# Shaping a nanobody against a FeoA-like domain

A phenylalanine on a short helix is the only aromatic residue in this binding site, with aliphatic side chains on one side and charged ones on the other. It belongs to our target, a ferrous iron transporter FeoA-like domain-containing protein from Planctomycetota.

Target: MVNSVVSLKTLLPGQFGEVFRLEGRPEDIHRLEEFGLGRGTRIEMFRAGNPCIVRMGSNKVCLRLDRALDVLVRSVG

Starting nanobody: QVQLVESGGGLVQAGGSLRLSCAASRRLNDYYIVAWFRQAPGKEREFVAKIKWSDGSTTYGDSVKGRFTISRDKGKNTVYLQMDSLKPEDTAVYYCAAQFTLISRINGDPYDYWGQGTQVTVSS

Modelled complex:
């Protein structure tokens, strides 16, 4: 089984990923990491699209990803 | 962290003008919305105005529309609130707030950063 690293945007509702890397301007990445969206964080796609809604632990967060910013995840399973 | 510092508050007579400033501690970018709120004693906090850092588009609360103007200066990393035709009802502590729009909690409050406020008092 190959561990695929994919953009968070490709997850369908109900799919899980583990944050592998954030891509974007360092200052924006720092803000996202302060929010809790860092390497190793498990996320579930709750509502796909842009903005999307993901679940991080017990919290739901709204993410607005553009082409200058990407969240790369490892698919789980 | 973004820290916001308001200035320009004070005492002014009804019909007068005042300009508030909100300086941010780090460079804002296209992912920010900056807003002014106000709170008078015994009242809930009221939305005054907001501006998108990206394109400068603005939205105003009904009670201040036509009298207040929000603007930004990207070079000074500062947002302004020009307050004209002031009324005693405008007396409040004015707060600057900022929203980082890339990520937000689904819990009701979109603004992540708040200043400590500046007092505006409009006398009759």
């Amino acid at each position: 089984m190959v561990n695929s690293v994919v953009s968070l945007k490709t997850l369908l509702p109900g799919q899980f990923g583990e944050v592998f890397r954030l891509e974007g301007r360092p200052e924006d990445i720092h803000r996202l990491e302060e929010f809790g969206l860092g390497r190793g964080t498990r996320i579930e796609m709750f509502r796909a699209g842009n903005p999307c809604i993901v679940r991080m632990g017990s919290n739901k967060v709204c993410l607005r990803l553009d082409r200058a910013l990407d969240v790369l995840v490892r698919s789980v399973g | 962290q973004v820290q916001l510092v308001e200035s320009g508050g004070g005492l002014v007579q009804a019909g007068g003008s005042l300009r508030l400033s909100c300086a941010a501690s780090r460079r804002l970018n296209d992912y920010y919305i900056v807003a002014w709120f106000r709170q008078a004693p015994g009242k809930e906090r009221e939305f005054v105005a907001k501006i998108k850092w990206s394109d400068g588009s603005t939205t105003y609360g009904d009670s201040v529309k036509g009298r207040f103007t929000i603007s930004r200066d990207k070079g000074k990393n500062t947002v302004y609130l020009q307050m004209d035709s002031l009324k005693p009802e405008d007396t409040a502590v004015y707060y600057c707030a900022a929203q980082f729009t890339l990520i937000s909690r689904i819990n009701g409050d979109p603004y992540d950063y708040w200043g400590q406020g500046t007092q505006v008092t409009v006398s009759s």

Every structure and binding outcome here is a computed prediction, with no affinity measurement behind it. Numbering runs sequentially along each chain, not by an antibody scheme.

The starting binder's CDR3 paired backbone to backbone with target Lys60, Cys62 and Arg64, and set Ile103 against that phenylalanine, Phe35. CDR1 reached target Asp28 and Asp66. At each step, a script mutated the best design so far, the incumbent.

## Step 1: F100Y, S104V, I106E

Scoring F100Y, S104V and I106E suggested poorer binding. Binder Tyr100 gained a hydrogen bond to target Asp28 but left Leu32, while Val104 kept the backbone pairing. Glu106 gave up packing on target Ile53 and Val61, a hydrophobic surface that probably suits a carboxylate poorly.

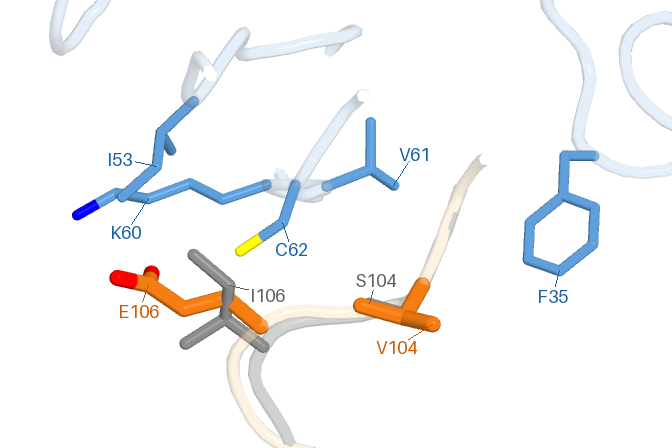
I106E and S104V near Ile53, Lys60 and Cys62, with old side chains gray, new ones orange and target residues blue. Each close-up shows one of several predicted models, with close polar atoms joined by dashes; a bond that most other predictions lack is treated as absent in the text.

## Step 2: Y32P, I106L, Y113Q

With Y32P, I106L and Y113Q, the modelled complex seemed far more loosely bound. No reliable pose emerged. Binder Tyr113 had hydrogen-bonded to target Arg31, and proline may have distorted CDR1, but the cause was unresolved.

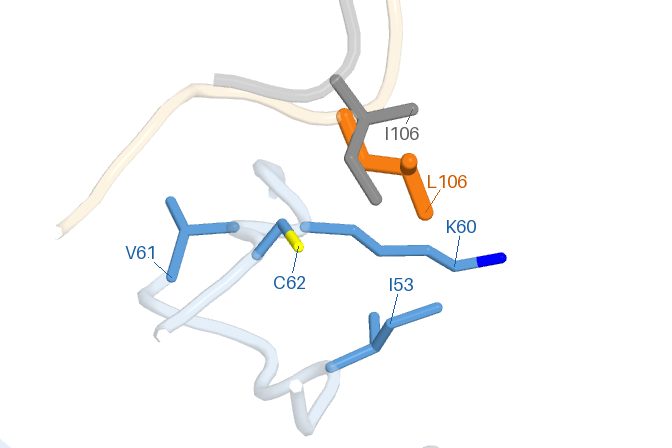
I106L with target Ile53, Lys60, Val61 and Cys62.

## Step 3: T101G, I106L

I'd call T101G with I106L a loser for predicted binding. Binder Gly101 made a backbone hydrogen bond to target Arg64, but Leu106 lost touch with Val61. Leucine's different branching may have fitted less well, or glycine may have loosened the loop.

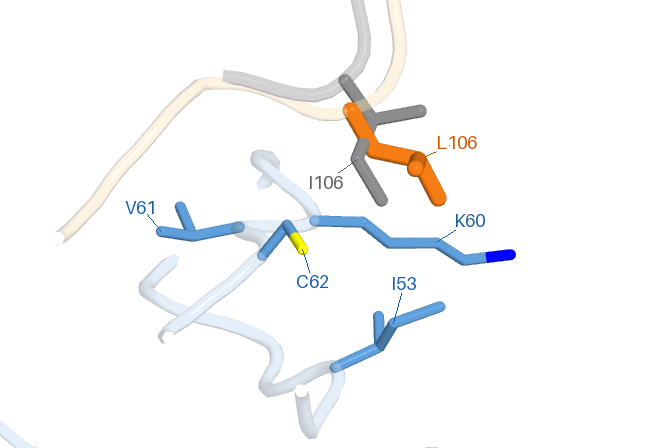
I106L beside target Ile53, Lys60 and Val61.

## Step 4: F100E, I103H, I106E

Binding-wise, the F100E, I103H, I106E variant was predicted to be impaired. The binder adopted a different pose, with His103 against target Arg64 and Glu106 salt-bridged to Arg25. Ile103 had filled the target's patch of Leu32, Phe35, Leu37, Val61 and Leu63; swapping out hydrophobic side chains plausibly removed the anchor.

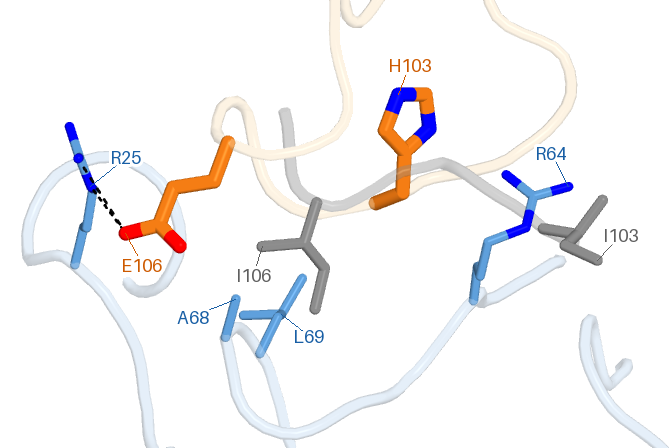
I103H and I106E near target Arg25, Arg64 and Ala68, with the old binder laid onto the new pose.

## Step 5: S104E, D112F

Versus the incumbent, S104E with D112F was predicted to bind better. Binder Glu104 kept its backbone bond to target Cys62 and added a salt bridge to Arg64. Phe112 rested on target Phe35, which aspartate had only grazed. Charge pairing or aromatic packing could have helped, and this design became the incumbent.

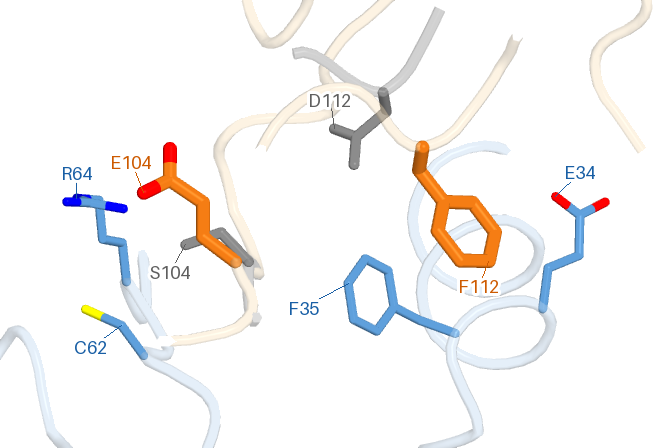
S104E and D112F with target Phe35, Cys62 and Arg64.

## Step 6: Y31R, T101L, F112D

Assessed computationally, Y31R, T101L and F112D performed about like the incumbent. The binder's new Arg31 formed salt bridges with target Asp28 and Asp66, but sat near the like-charged Arg25, perhaps cancelling the benefit. Leu101 kept a backbone bond to target Arg64, and Asp112 still touched Phe35. The incumbent stayed.

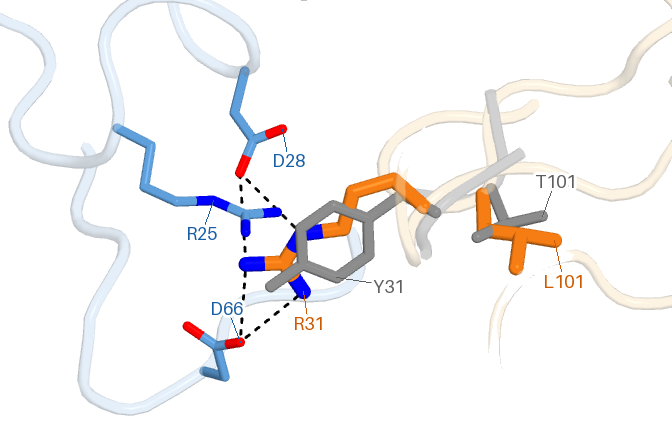
Y31R and T101L with target Arg25, Asp28 and Asp66.

## Step 7: N29S, F100N

Scoring N29S with F100N pointed to poorer binding. The binder's shorter Ser29 lost the hydrogen bond to target Asp28. Asn100 stayed against target Arg31 but no longer covered Asp28 or Leu32 as phenylalanine had. Either loss might have mattered.

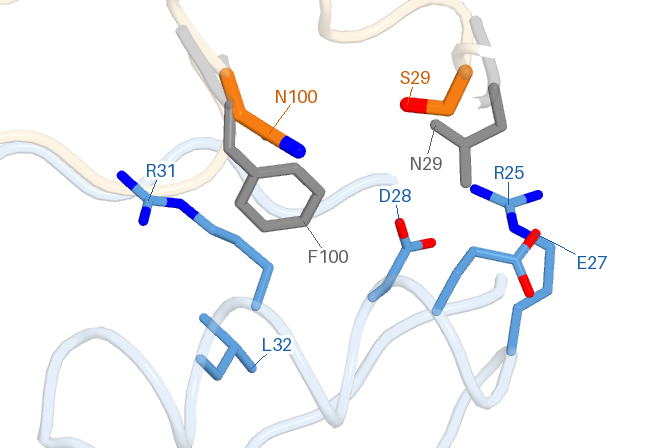
F100N and N29S near target Asp28, Arg31 and Leu32.

## Step 8: Y31R, T101L

With Y31R and T101L, the modelled complex seemed about as tightly bound, so neither was kept. Binder Arg31 again paired with the target's aspartates beside Arg25, while Leu101 only brushed Arg64. This was step 6 without F112D, suggesting that Phe112 added little in this background.

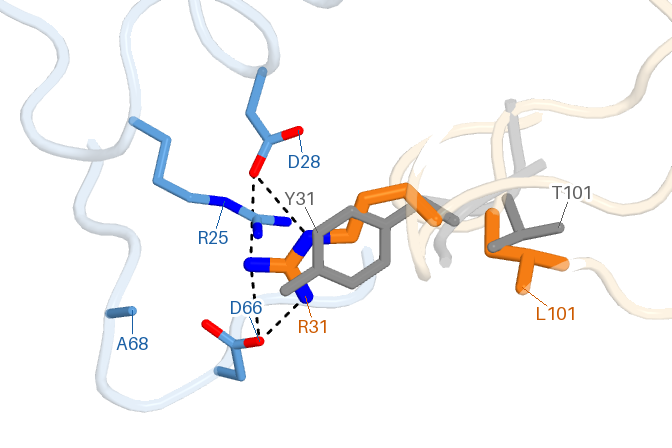
Y31R and T101L near target Arg25, Asp28, Asp66 and Ala68.

## Step 9: F100Q, Y113N

I'd count F100Q with Y113N a loss for predicted binding. Binder Gln100 retained packing only on target Arg31. Tyr113 had been hydrogen-bonding to target Glu34, whereas Asn113, probably too short, found no lasting partner.

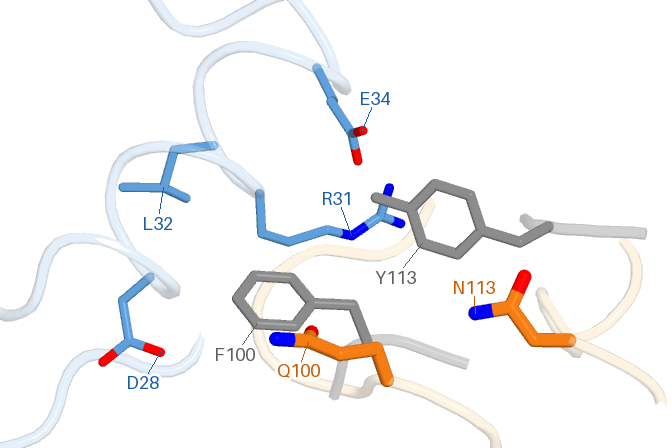
F100Q and Y113N with target Asp28, Arg31, Leu32 and Glu34.

## Step 10: N29Q, I103F

For predicted binding, the N29Q, I103F variant was severely impaired. Binder Gln29 moved its hydrogen bond from target Asp28 to Arg25, and Tyr31 lost its bond to Asp66. Phe103 kept isoleucine's partners and even reached target Met56. The contacts hardly explained so large a drop, though the ring may have crowded the patch.

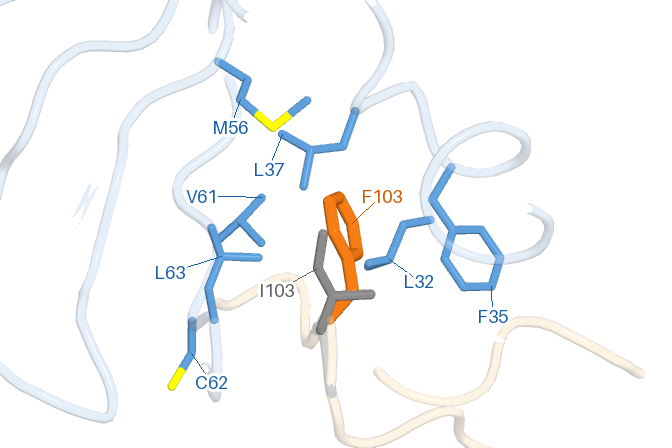
I103F among target Leu32, Phe35, Met56, Val61 and Leu63.

## Step 11: I103L, Y113L

Against the incumbent, I103L with Y113L was expected to bind far worse. Binder Leu103 still occupied the hydrophobic patch, but Ile106 slipped off target Val61, and Leu113 could not hydrogen-bond to Glu34. The patch may be sensitive to shape, although losing the tyrosine could also have been responsible.

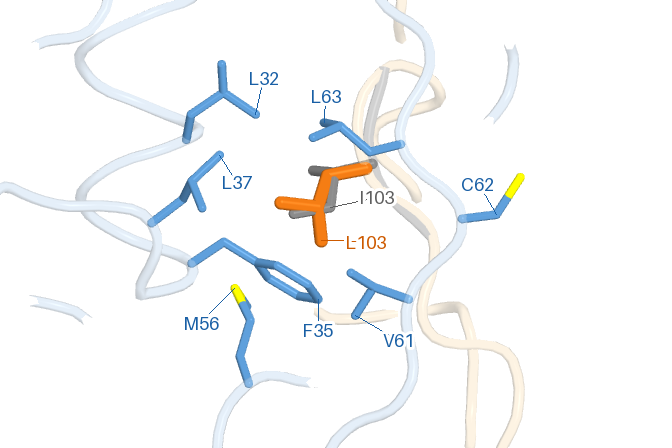
I103L among target Leu32, Phe35, Leu37, Val61 and Leu63.

## Step 12: F100L, I103T, E104R

Assessed in the model, F100L, I103T and E104R badly underperformed the incumbent. There was no trustworthy pose to inspect. Threonine would offer the hydrophobic patch less surface, and binder Arg104 would put a positive charge where glutamate had paired with target Arg64.

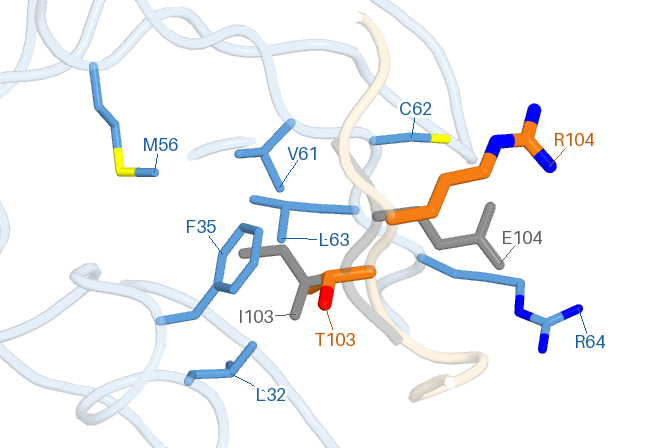
I103T and E104R with target Leu32, Phe35, Cys62 and Arg64.

## Step 13: R26L, F112Y

Scoring R26L with F112Y suggested essentially unchanged binding. Binder Leu26 removed a positive charge from beside target Arg31, and Tyr112 lay on Phe35 as phenylalanine had. Neither the relieved repulsion nor the added hydroxyl appeared to matter much, and the incumbent remained.

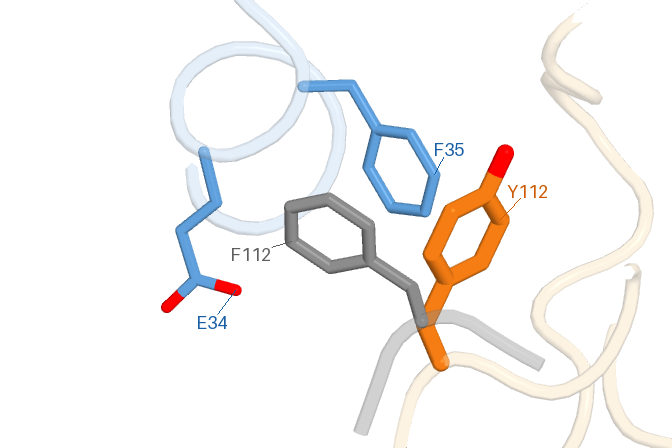
F112Y beside target Glu34 and Phe35.

## Step 14: W53I, F100N, F112D

With W53I, F100N and F112D, the modelled complex seemed more tightly bound. Binder Asn100 packed against target Arg31 and made a backbone hydrogen bond to it, while the restored Asp112 formed a salt bridge with the same arginine. Binder Leu102 picked up target Asp28 and Arg31, and Asn29 switched to Glu27. Binder position 53 made no steady contact before or after.

F100N and F112D had each appeared earlier without a gain, so the benefit may have depended on the combination, or indirectly on W53I. All three were carried forward.

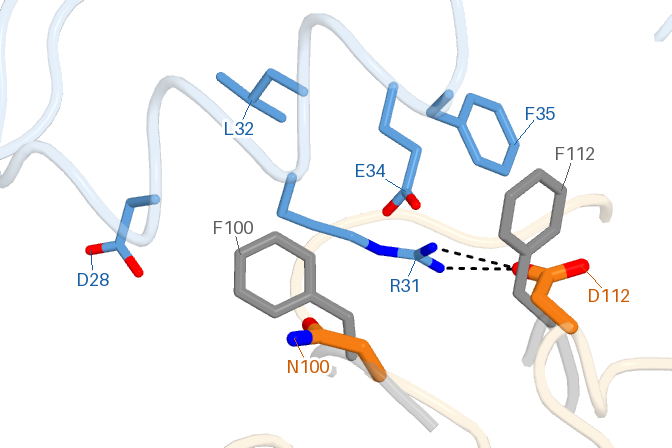
F100N and F112D with target Asp28, Arg31, Leu32 and Phe35.

## Step 15: I106E, Y113K

I'd call I106E with Y113K a heavy loser for predicted binding. The binder could not be placed reliably. Glutamate would again face the target's hydrophobic Ile53 and Val61, while lysine would bring positive charge toward Arg31, to which Tyr113 had hydrogen-bonded along with Glu34.

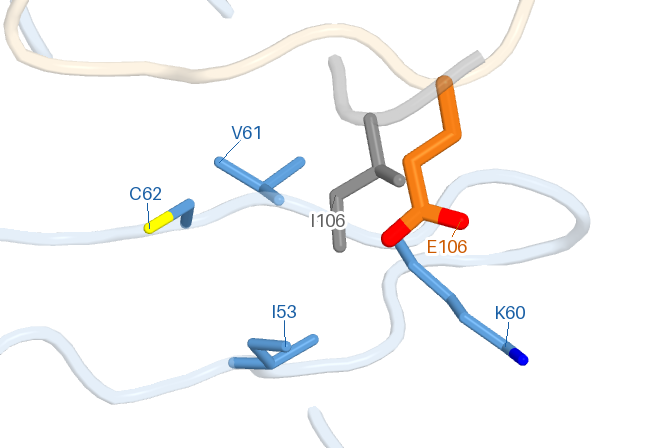
I106E near target Ile53, Lys60 and Val61.

## Step 16: R26Y, E104K, I106Q

In binding terms, the R26Y, E104K, I106Q variant was computed to be impaired. Binder position 26 stayed clear of the target, and Lys104 and Gln106 kept their backbone bonds. Gln106 traded packing on target Val61 for Cys62. That polar replacement, or the reversed charge near target Arg64, may have cost affinity.

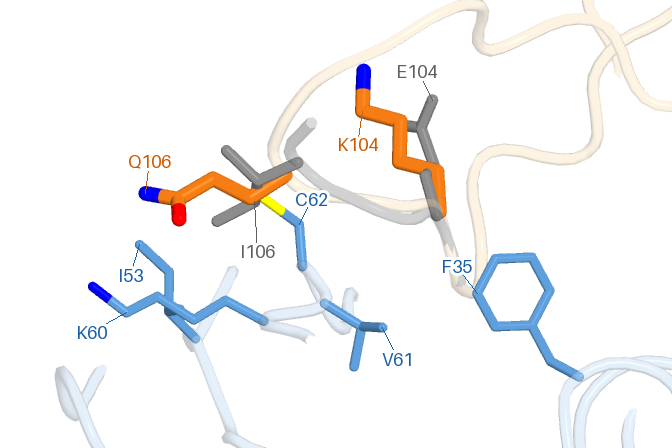
I106Q and E104K with target Ile53, Lys60, Val61 and Cys62.

## Step 17: R26H, L102N

Compared with the incumbent, R26H with L102N was predicted to bind far worse. No dependable pose was found. Binder Arg26 had lacked a steady contact, whereas Leu102 had nestled among target Asp28, Arg31, Leu32 and Arg64, making the polar asparagine the likelier cause.

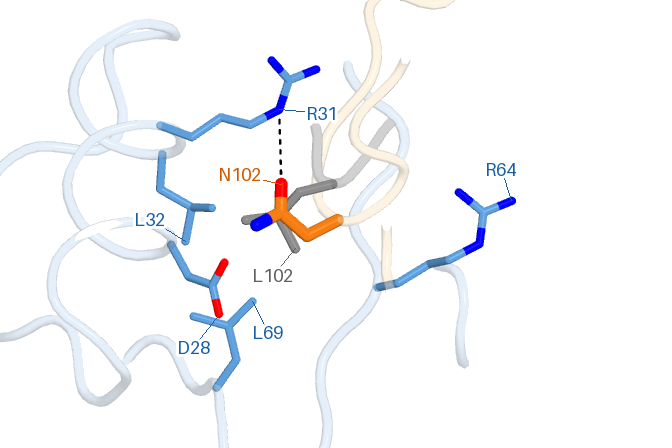
L102N with target Asp28, Arg31, Leu32 and Arg64.

## Step 18: N100K, T101Y, L102W

Assessed computationally, N100K, T101Y and L102W fell far short of the incumbent. Again the pose was uncertain. Binder Lys100 could have repelled target Arg31, and the aromatic rings may have been too bulky for the stretch bonded to Arg64.

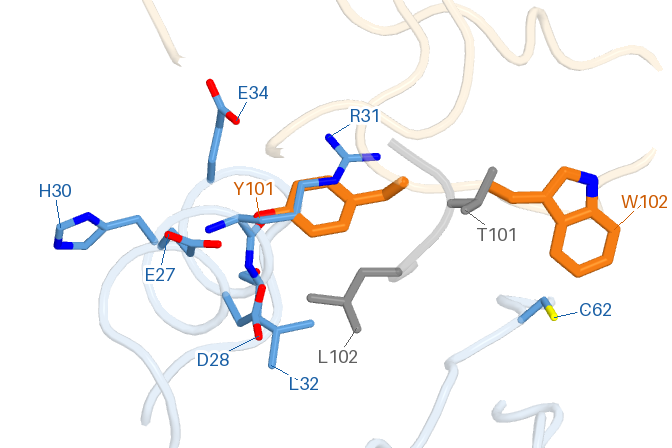
L102W and T101Y near target Asp28, Arg31 and Leu32, with the variant laid onto the earlier design's pose.

## The final design

The best design came from step 14: QVQLVESGGGLVQAGGSLRLSCAASRRLNDYYIVAWFRQAPGKEREFVAKIKISDGSTTYGDSVKGRFTISRDKGKNTVYLQMDSLKPEDTAVYYCAAQNTLIERINGDPYDYWGQGTQVTVSS

It differed from the start by W53I, F100N and S104E, with position 112 back at aspartate. Its interface was confidently modelled, and its predicted binding was far better than the starting nanobody's.

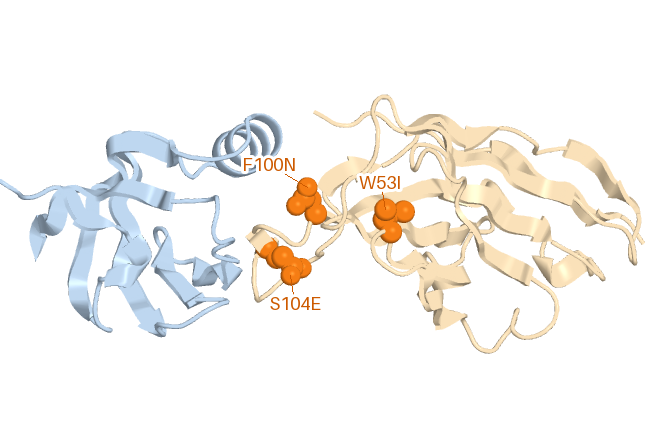
The final complex, with the target pale blue, the binder pale orange and side chains differing from the start as orange spheres.

## What this target wants

The predictions favor a CDR3 whose backbone pairs with target Lys60, Cys62 and Arg64, presenting aliphatic side chains along the way. Binder Leu102 lay by target Leu32, Ile103 filled the patch around Phe35, and Ile106 covered Ile53 and Val61. Every variant altering these positions fared worse, even with leucine replacing isoleucine, although each also carried other mutations.

Around that core, the predictions favor polar partners: binder Asn100 and Asp112 together at target Arg31, Tyr113 reaching Arg31 and Glu34, and CDR1 hydrogen bonds to Glu27 and Asp66. Glutamate looked suitable at binder position 104, though its salt bridge to Arg64 was absent from the final model.

They argue against polar or bulky replacements at binder positions 102 and 103, polar ones at 106, positive charge at 100 or 104, and giving up Tyr113.